Substitutions in a minibinder against Methylophaga HPr kinase/phosphorylase

The target is HPr kinase/phosphorylase from Methylophaga: MAQAIQTNSHYGVMVCVNGSGVLISGSPGIGKSSLALQLIIEGHQLVADDVIDLTIEKNQLIGRSPSLLKSLLNTRELGTINIEHQFGPAHVTDYASLHYQLILHEKLTLDSQLEGNQSNQTILGINIPTLHLSLSNPVPVLIRLLTWLNIQQSTNDANEQLKYRQLQQIQQ

Starting binder: HHSSEESREYREYLRYPARFREAYRRYAPHISSTLRLLFRNVAELIRDPSVSPEEAERLIREVSRIFRVRIHGRPPDFELQ

Predicted structure:
Amino acid sequence: MAQAIQTNSHYGVMVCVNGSGVLISGSPGIGKSSLALQLIIEGHQLVADDVIDLTIEKNQLIGRSPSLLKSLLNTRELGTINIEHQFGPAHVTDYASLHYQLILHEKLTLDSQLEGNQSNQTILGINIPTLHLSLSNPVPVLIRLLTWLNIQQSTNDANEQLKYRQLQQIQQ
Amino acid sequence: HHSSEESREYREYLRYPARFREAYRRYAPHISSTLRLLFRNVAELIRDPSVSPEEAERLIREVSRIFRVRIHGRPPDFELQ
Repeated sequence: MAQAIQTNSHYGVMVCVNGSGVLISGSPGIGKSSLALQLIIEGHQLVADDVIDLTIEKNQLIGRSPSLLKSLLNTRELGTINIEHQFGPAHVTDYASLHYQLILHEKLTLDSQLEGNQSNQTILGINIPTLHLSLSNPVPVLIRLLTWLNIQQSTNDANEQLKYRQLQQIQQ
Repeated sequence: HHSSEESREYREYLRYPARFREAYRRYAPHISSTLRLLFRNVAELIRDPSVSPEEAERLIREVSRIFRVRIHGRPPDFELQ
């Protein structure tokens, strides 16, 4: 007797960046698939476009494409692209663990673009660090996202060193 | 409202495959080019004599699931199988 699989499906785009799944959310037409194409050209992997099927597997949140949409990326200017056919199998993956979410906004009342616009969202019981970015900022979204992901891997080291140095100065 | 109306449309898609052509025409300007192509291909395939009724129903069900997620951002009930 099969046990029910805990599942959820999400509108958006999912890309695997250096082994970490990134869910890109935002209004239709806001530029999610364009960002995904930029990431793919930079060497990262498409997981899903339009619909991401999410499941809990071994305490990890796993994202996949519906089979009918697999390897397909909608682009406004170039139409529907088969990423596997056009760029090869190294630019797609069947699944990835979802670790991060990026939410794109046309405008955002907060002016801090990287440091003040973070939250944590729970998806199927898993806490997902989430970045909010405004398209009104002239810095390209790709650069801001990749910088944030790099900071997530390195943040504790740099912050702890600065705090340690500051405490040493105060104590003399 | 939306839940009840979509459940009715979903059952109509399963029962009346030509409803996909009507849905395609109505929603095509508001969905991605990938989803427009998906609707068109299924509408063509279910008219193909080599596609069994069981295959056609399965395709309609999956396309309807995908469409509902795109419009409402949440899974339909049958995703728990």

Nothing here is measured in the lab, as every structure and outcome is a computed prediction.

Trial 1. L35I + G73A is predicted to be advantageous and becomes the current lead. In binder helix 2, L35 lies against target D50 and L69, whereas the β-branched isoleucine touches only D50. Binder position 73 has no stable contact before or after, though alanine may steady helix 3 better than glycine. The pose shifts, and neither substitution can be credited alone.

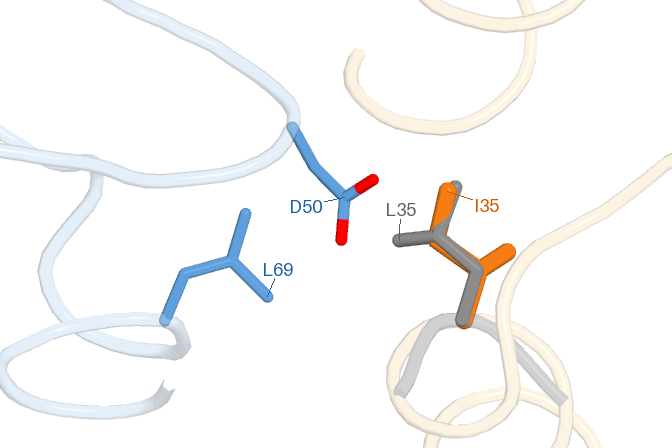
L35I beside target D50 and L69, with the old side chain gray, the new one orange and target residues blue. Dashes in these pictures mark polar contacts in a single prediction; the text goes by what most predictions agree on, which may be fewer bonds.

Trial 2. With S50R + R70S, the modelled interaction gets stronger, and both are carried forward. Binder R70 in helix 3 rests against target Y11 and P28, while serine only grazes Y11. Binder loop position 50 stays off the target. The pose shifts again, so shedding a long side chain may let the helix settle better.

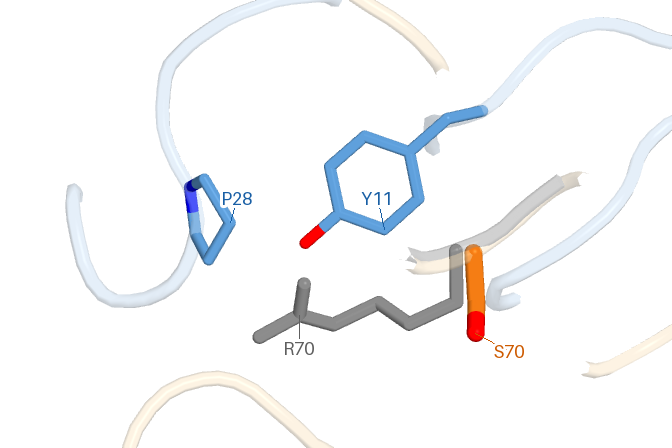
R70S with target Y11 and P28.

Trial 3. S32T + R40G underperforms the current lead in silico and is dropped. At binder loop position 32, threonine keeps serine's hydrogen bond to target D50 and contact with target N74, and adds packing against D50. Binder T34, however, loses target L72. Binder position 40 makes no lasting contact, but glycine there could loosen helix 2.

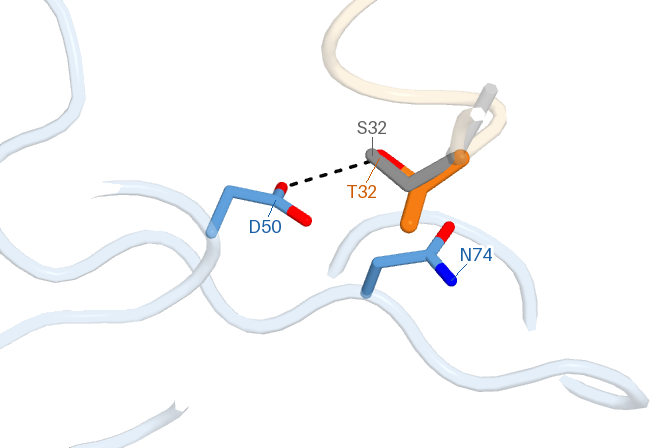
S32T with target D50 and N74.

Trial 4. For I35Y + F78M, the predicted effect is negative, and neither is kept. Binder Y35 gains a hydrogen bond to target D50, but binder S32 loses its own, and binder T34 stops packing against target L72 and T80. The bulky ring plausibly displaces its neighbors, although the substitution at binder loop position 78, off the interface, may contribute.

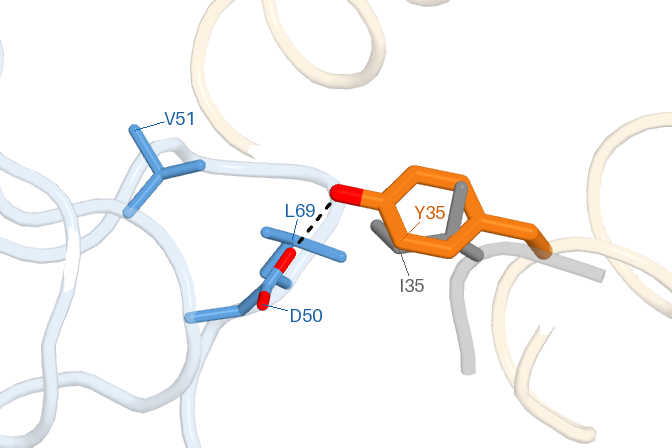
I35Y with target D50, V51 and L69.

Trial 5. D48E + I60V is predicted to be tolerated, without gain, so the current lead stands. Both are conservative substitutions, in a binder loop and helix 3 respectively, and neither position engages the target before or after.

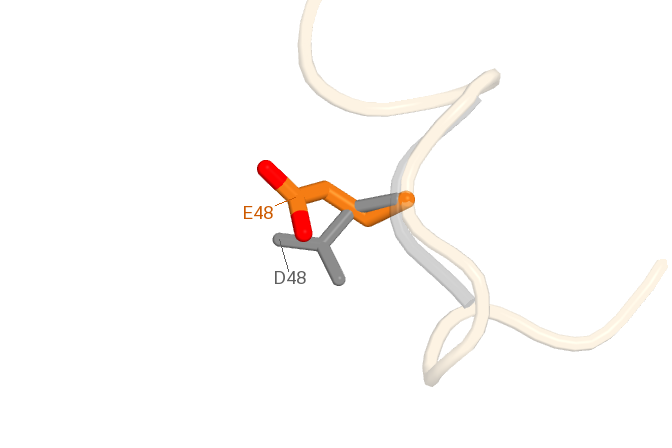
D48E, with no target residue close enough to draw.

Trial 6. R65N + I66G is predicted to be severely damaging and is discarded. In helix 3 of the current lead, R65 hydrogen-bonds to target S9 and forms a salt bridge with target D53, while I66 covers the nonpolar target residues P66, L68 and L69. The variant cannot be placed reliably. Asparagine lacks arginine's charge and reach, and glycine has no side chain to bury, so either loss could be responsible.

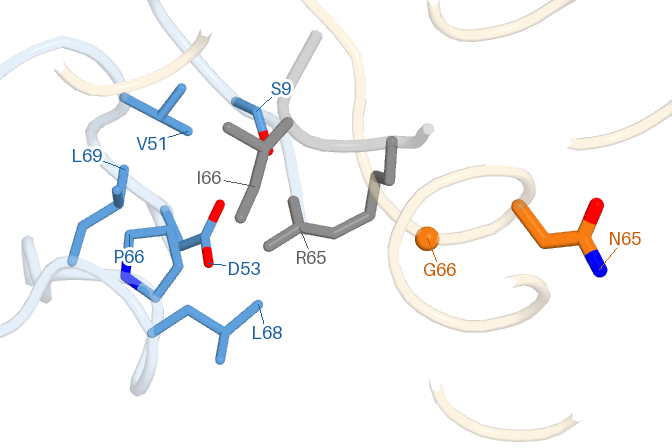
R65N + I66G laid onto the earlier design's pose, with target S9, V51, D53, P66, L68 and L69.

Trial 7. With L38F + E62R + R65G, the modelled interaction gets much weaker, and the current lead is retained. Beforehand, binder L38 in helix 2 meets target L68 and L69, and binder E62 in helix 3 leans on L68. No trustworthy pose emerges afterward. Glycine cannot replace the salt bridge to target D53, but crowding by phenylalanine or the charge reversal may also matter.

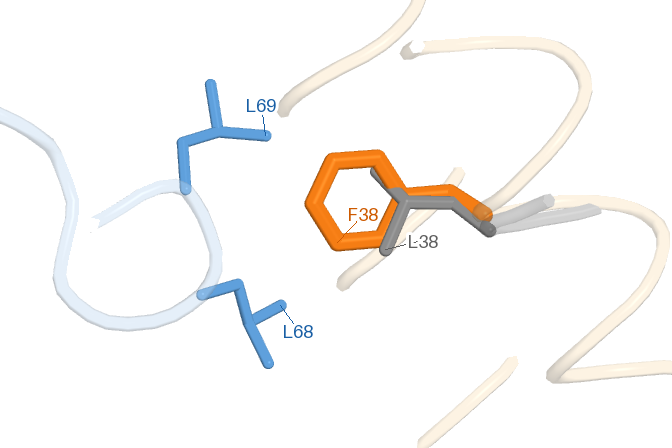
L38F with target L68 and L69.

Trial 8. E62K + R65S + P75L underperforms by a wide margin in silico and is set aside. Binder K62 only brushes target L68, where glutamate packed, and binder S65 holds neither target S9 nor D53. Binder loop position 75 loses a marginal contact with target S27. Loss of the arginine's polar contacts is a likely cause, though it is not isolated.

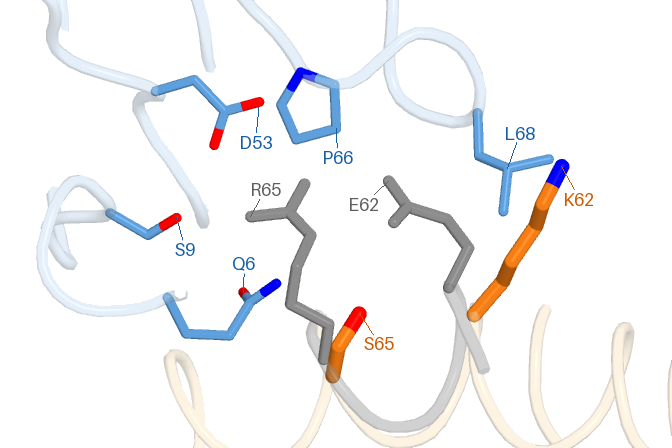
R65S + E62K with target Q6, S9, D53, P66 and L68.

Trial 9. L59R + A73K has a negative predicted effect and is not adopted. In the current lead's helix 3, L59 touches target L68, and A73 now sits against target Y11. Arginine gives up the first contact, and lysine trades the second for a glancing touch on target P28. Long, charged side chains seem ill suited to these largely nonpolar surfaces. Binder E62 also approaches the like-charged target D53.

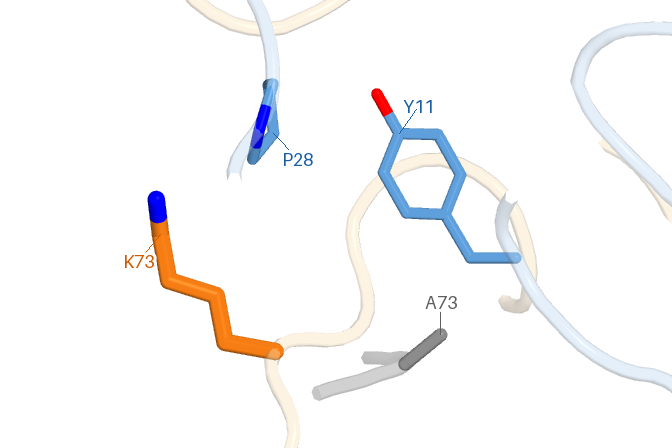
A73K with target Y11 and P28.

Trial 10. F39L + P75I outperforms the current lead in silico and replaces it. Neither new residue, in helix 2 or the loop after helix 3, holds a target contact. Elsewhere, binder R74 gains a hydrogen bond to the backbone of target P28, while binder S33 loses its hydrogen bonding to target N74. Removing the rigid proline may free the adjacent arginine, but F39L could also contribute.

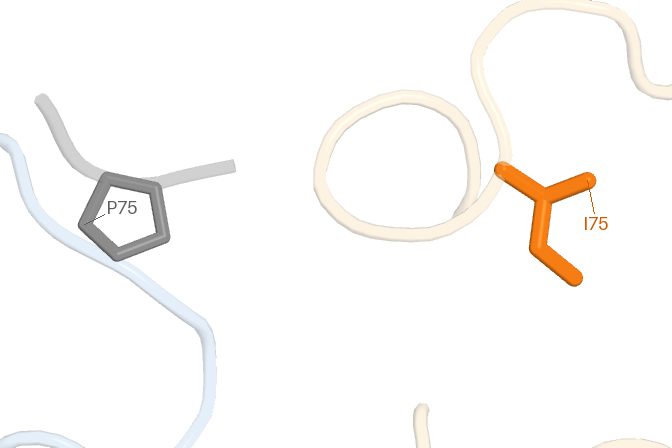
P75I, with the old binder laid onto the new pose and no target residue near enough to draw.

Trial 11. For S32Y + R65K, the predicted effect is strongly negative, and both are rejected. Binder Y32 still contacts target D50 and N74 but lacks serine's hydrogen bond to D50. Binder K65 keeps the salt bridge to target D53 and touches target S9 without hydrogen-bonding. Binder S70 and R74 now bond to target D50, while R74 releases the target P28 backbone and binder T34 loses target L72 and its backbone hydrogen bond to target T80. Preserving a hydroxyl and a positive charge appears insufficient when their geometry changes.

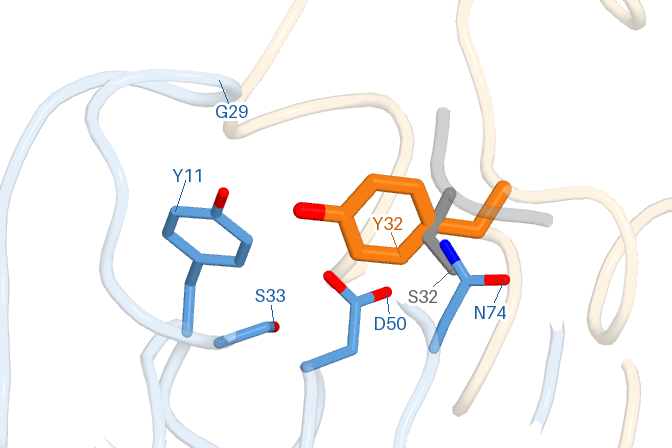
S32Y with target Y11, G29, S33, D50 and N74.

Trial 12. Y16W + V42A + I46L is predicted to be advantageous, and all three enter the current lead. Binder position 16 in helix 1 and positions 42 and 46 in helix 2 make no persistent target contact in either form, and binder L59 loses target L68. The contacts do not explain the gain, although repacking within the binder is possible.

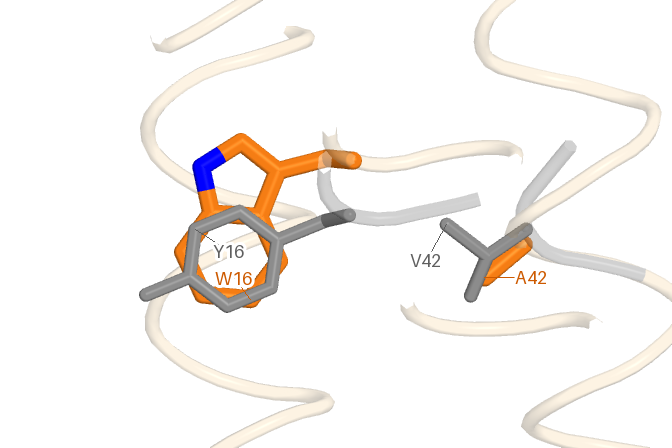
Y16W + V42A, with no target residue in drawing range.

Trial 13. S32T + H72R leaves the modelled interaction about the same and is not carried forward. Threonine again keeps the hydrogen bond to target D50 and packs against target D50 and N74. Binder position 72 in helix 3 remains unengaged, and binder E62 nears target D53 without evident net cost. This points toward R40G as the liability in trial 3, although the backgrounds differ.

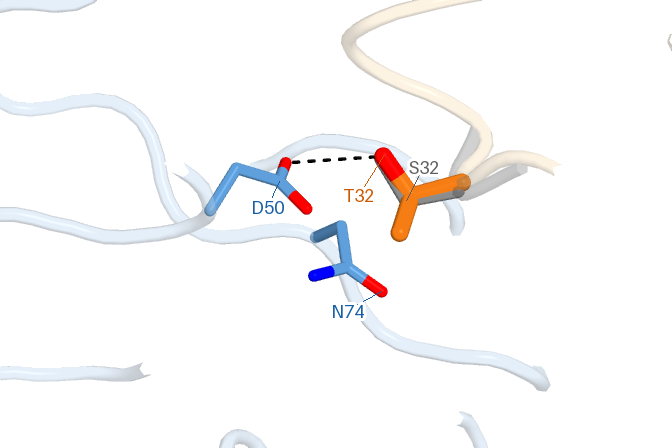
S32T beside target D50 and N74.

Trial 14. S4L + D48A has a neutral predicted effect, leaving the current lead in place. Both make the binder less polar, in helix 1 and a loop respectively, at sites with no sustained target contact before or after.

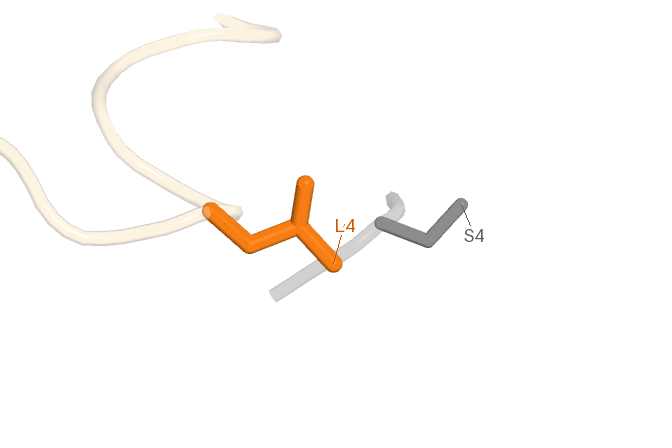
S4L, with the old binder laid onto the new pose and no target residue close enough to show.

Trial 15. S4L + R47A performs on a par with the current lead in silico and is not kept. Neither the old nor the new residues engage the target, and the charge of binder R47 in helix 2 appears dispensable in this pairing.

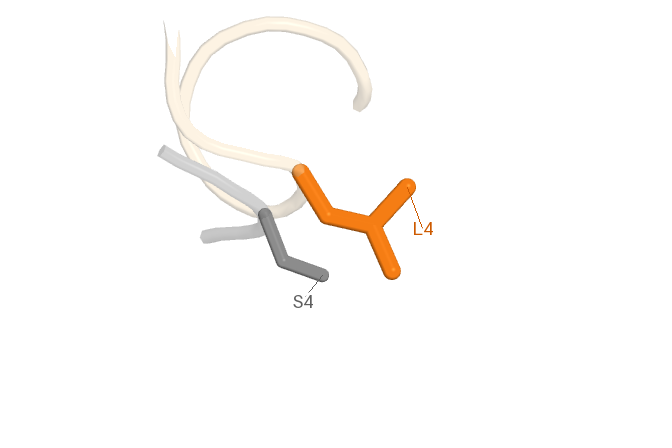
S4L, with no target residue near enough to show.

Trial 16. R8P + S32T is predicted to be tolerated, and the current lead is unchanged. Proline can disrupt a helix, but binder position 8 in helix 1 is off the interface, and no net penalty appears. Threonine preserves the hydrogen bond to target D50 and the contact with target N74, while binder E62 again approaches target D53.

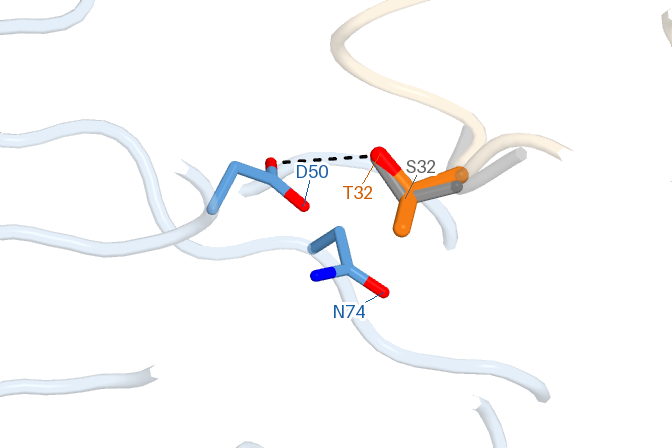
S32T next to target D50 and N74.

The best design overall comes from trial 12 and far outperforms the starting binder in silico, with a confidently predicted interface. It carries Y16W + L35I + F39L + V42A + I46L + S50R + R70S + G73A + P75I.

Final binder: HHSSEESREYREYLRWPARFREAYRRYAPHISSTIRLLLRNAAELLRDPRVSPEEAERLIREVSRIFRVSIHARIPDFELQ

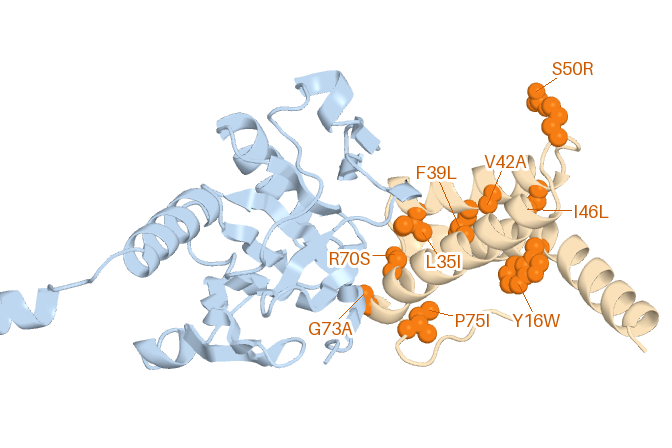
The final complex, with the target pale blue, the binder pale orange and side chains that differ from the start as orange spheres.

The predictions favor a binder that combines precise polar contacts with nonpolar packing. On binder helix 3, they favor arginine at 65, reaching target S9 and D53. Every variant replacing it fares far worse, even with lysine, although each carries other substitutions. Binder I66 covers target P66, L68 and L69, with binder L38 and E62 also against L68. Compact nonpolar residues suit the adjoining surface: binder V69 meets target S9, Y11 and V51, and binder A73 meets target Y11 and P28, with binder R74 also resting on P28.

Around the start of binder helix 2, the predictions favor a small hydroxyl residue at 32, serine or threonine, to hydrogen-bond to target D50, with binder I35 packed alongside. Binder S33 and T34 hydrogen-bond to target T80, and T34 also contacts target L72. Judging from combined substitutions, the predictions disfavor tyrosine at binder position 32 or 35, glycine at helical positions 40, 65 and 66, and long cationic side chains at 59, 62 and 73.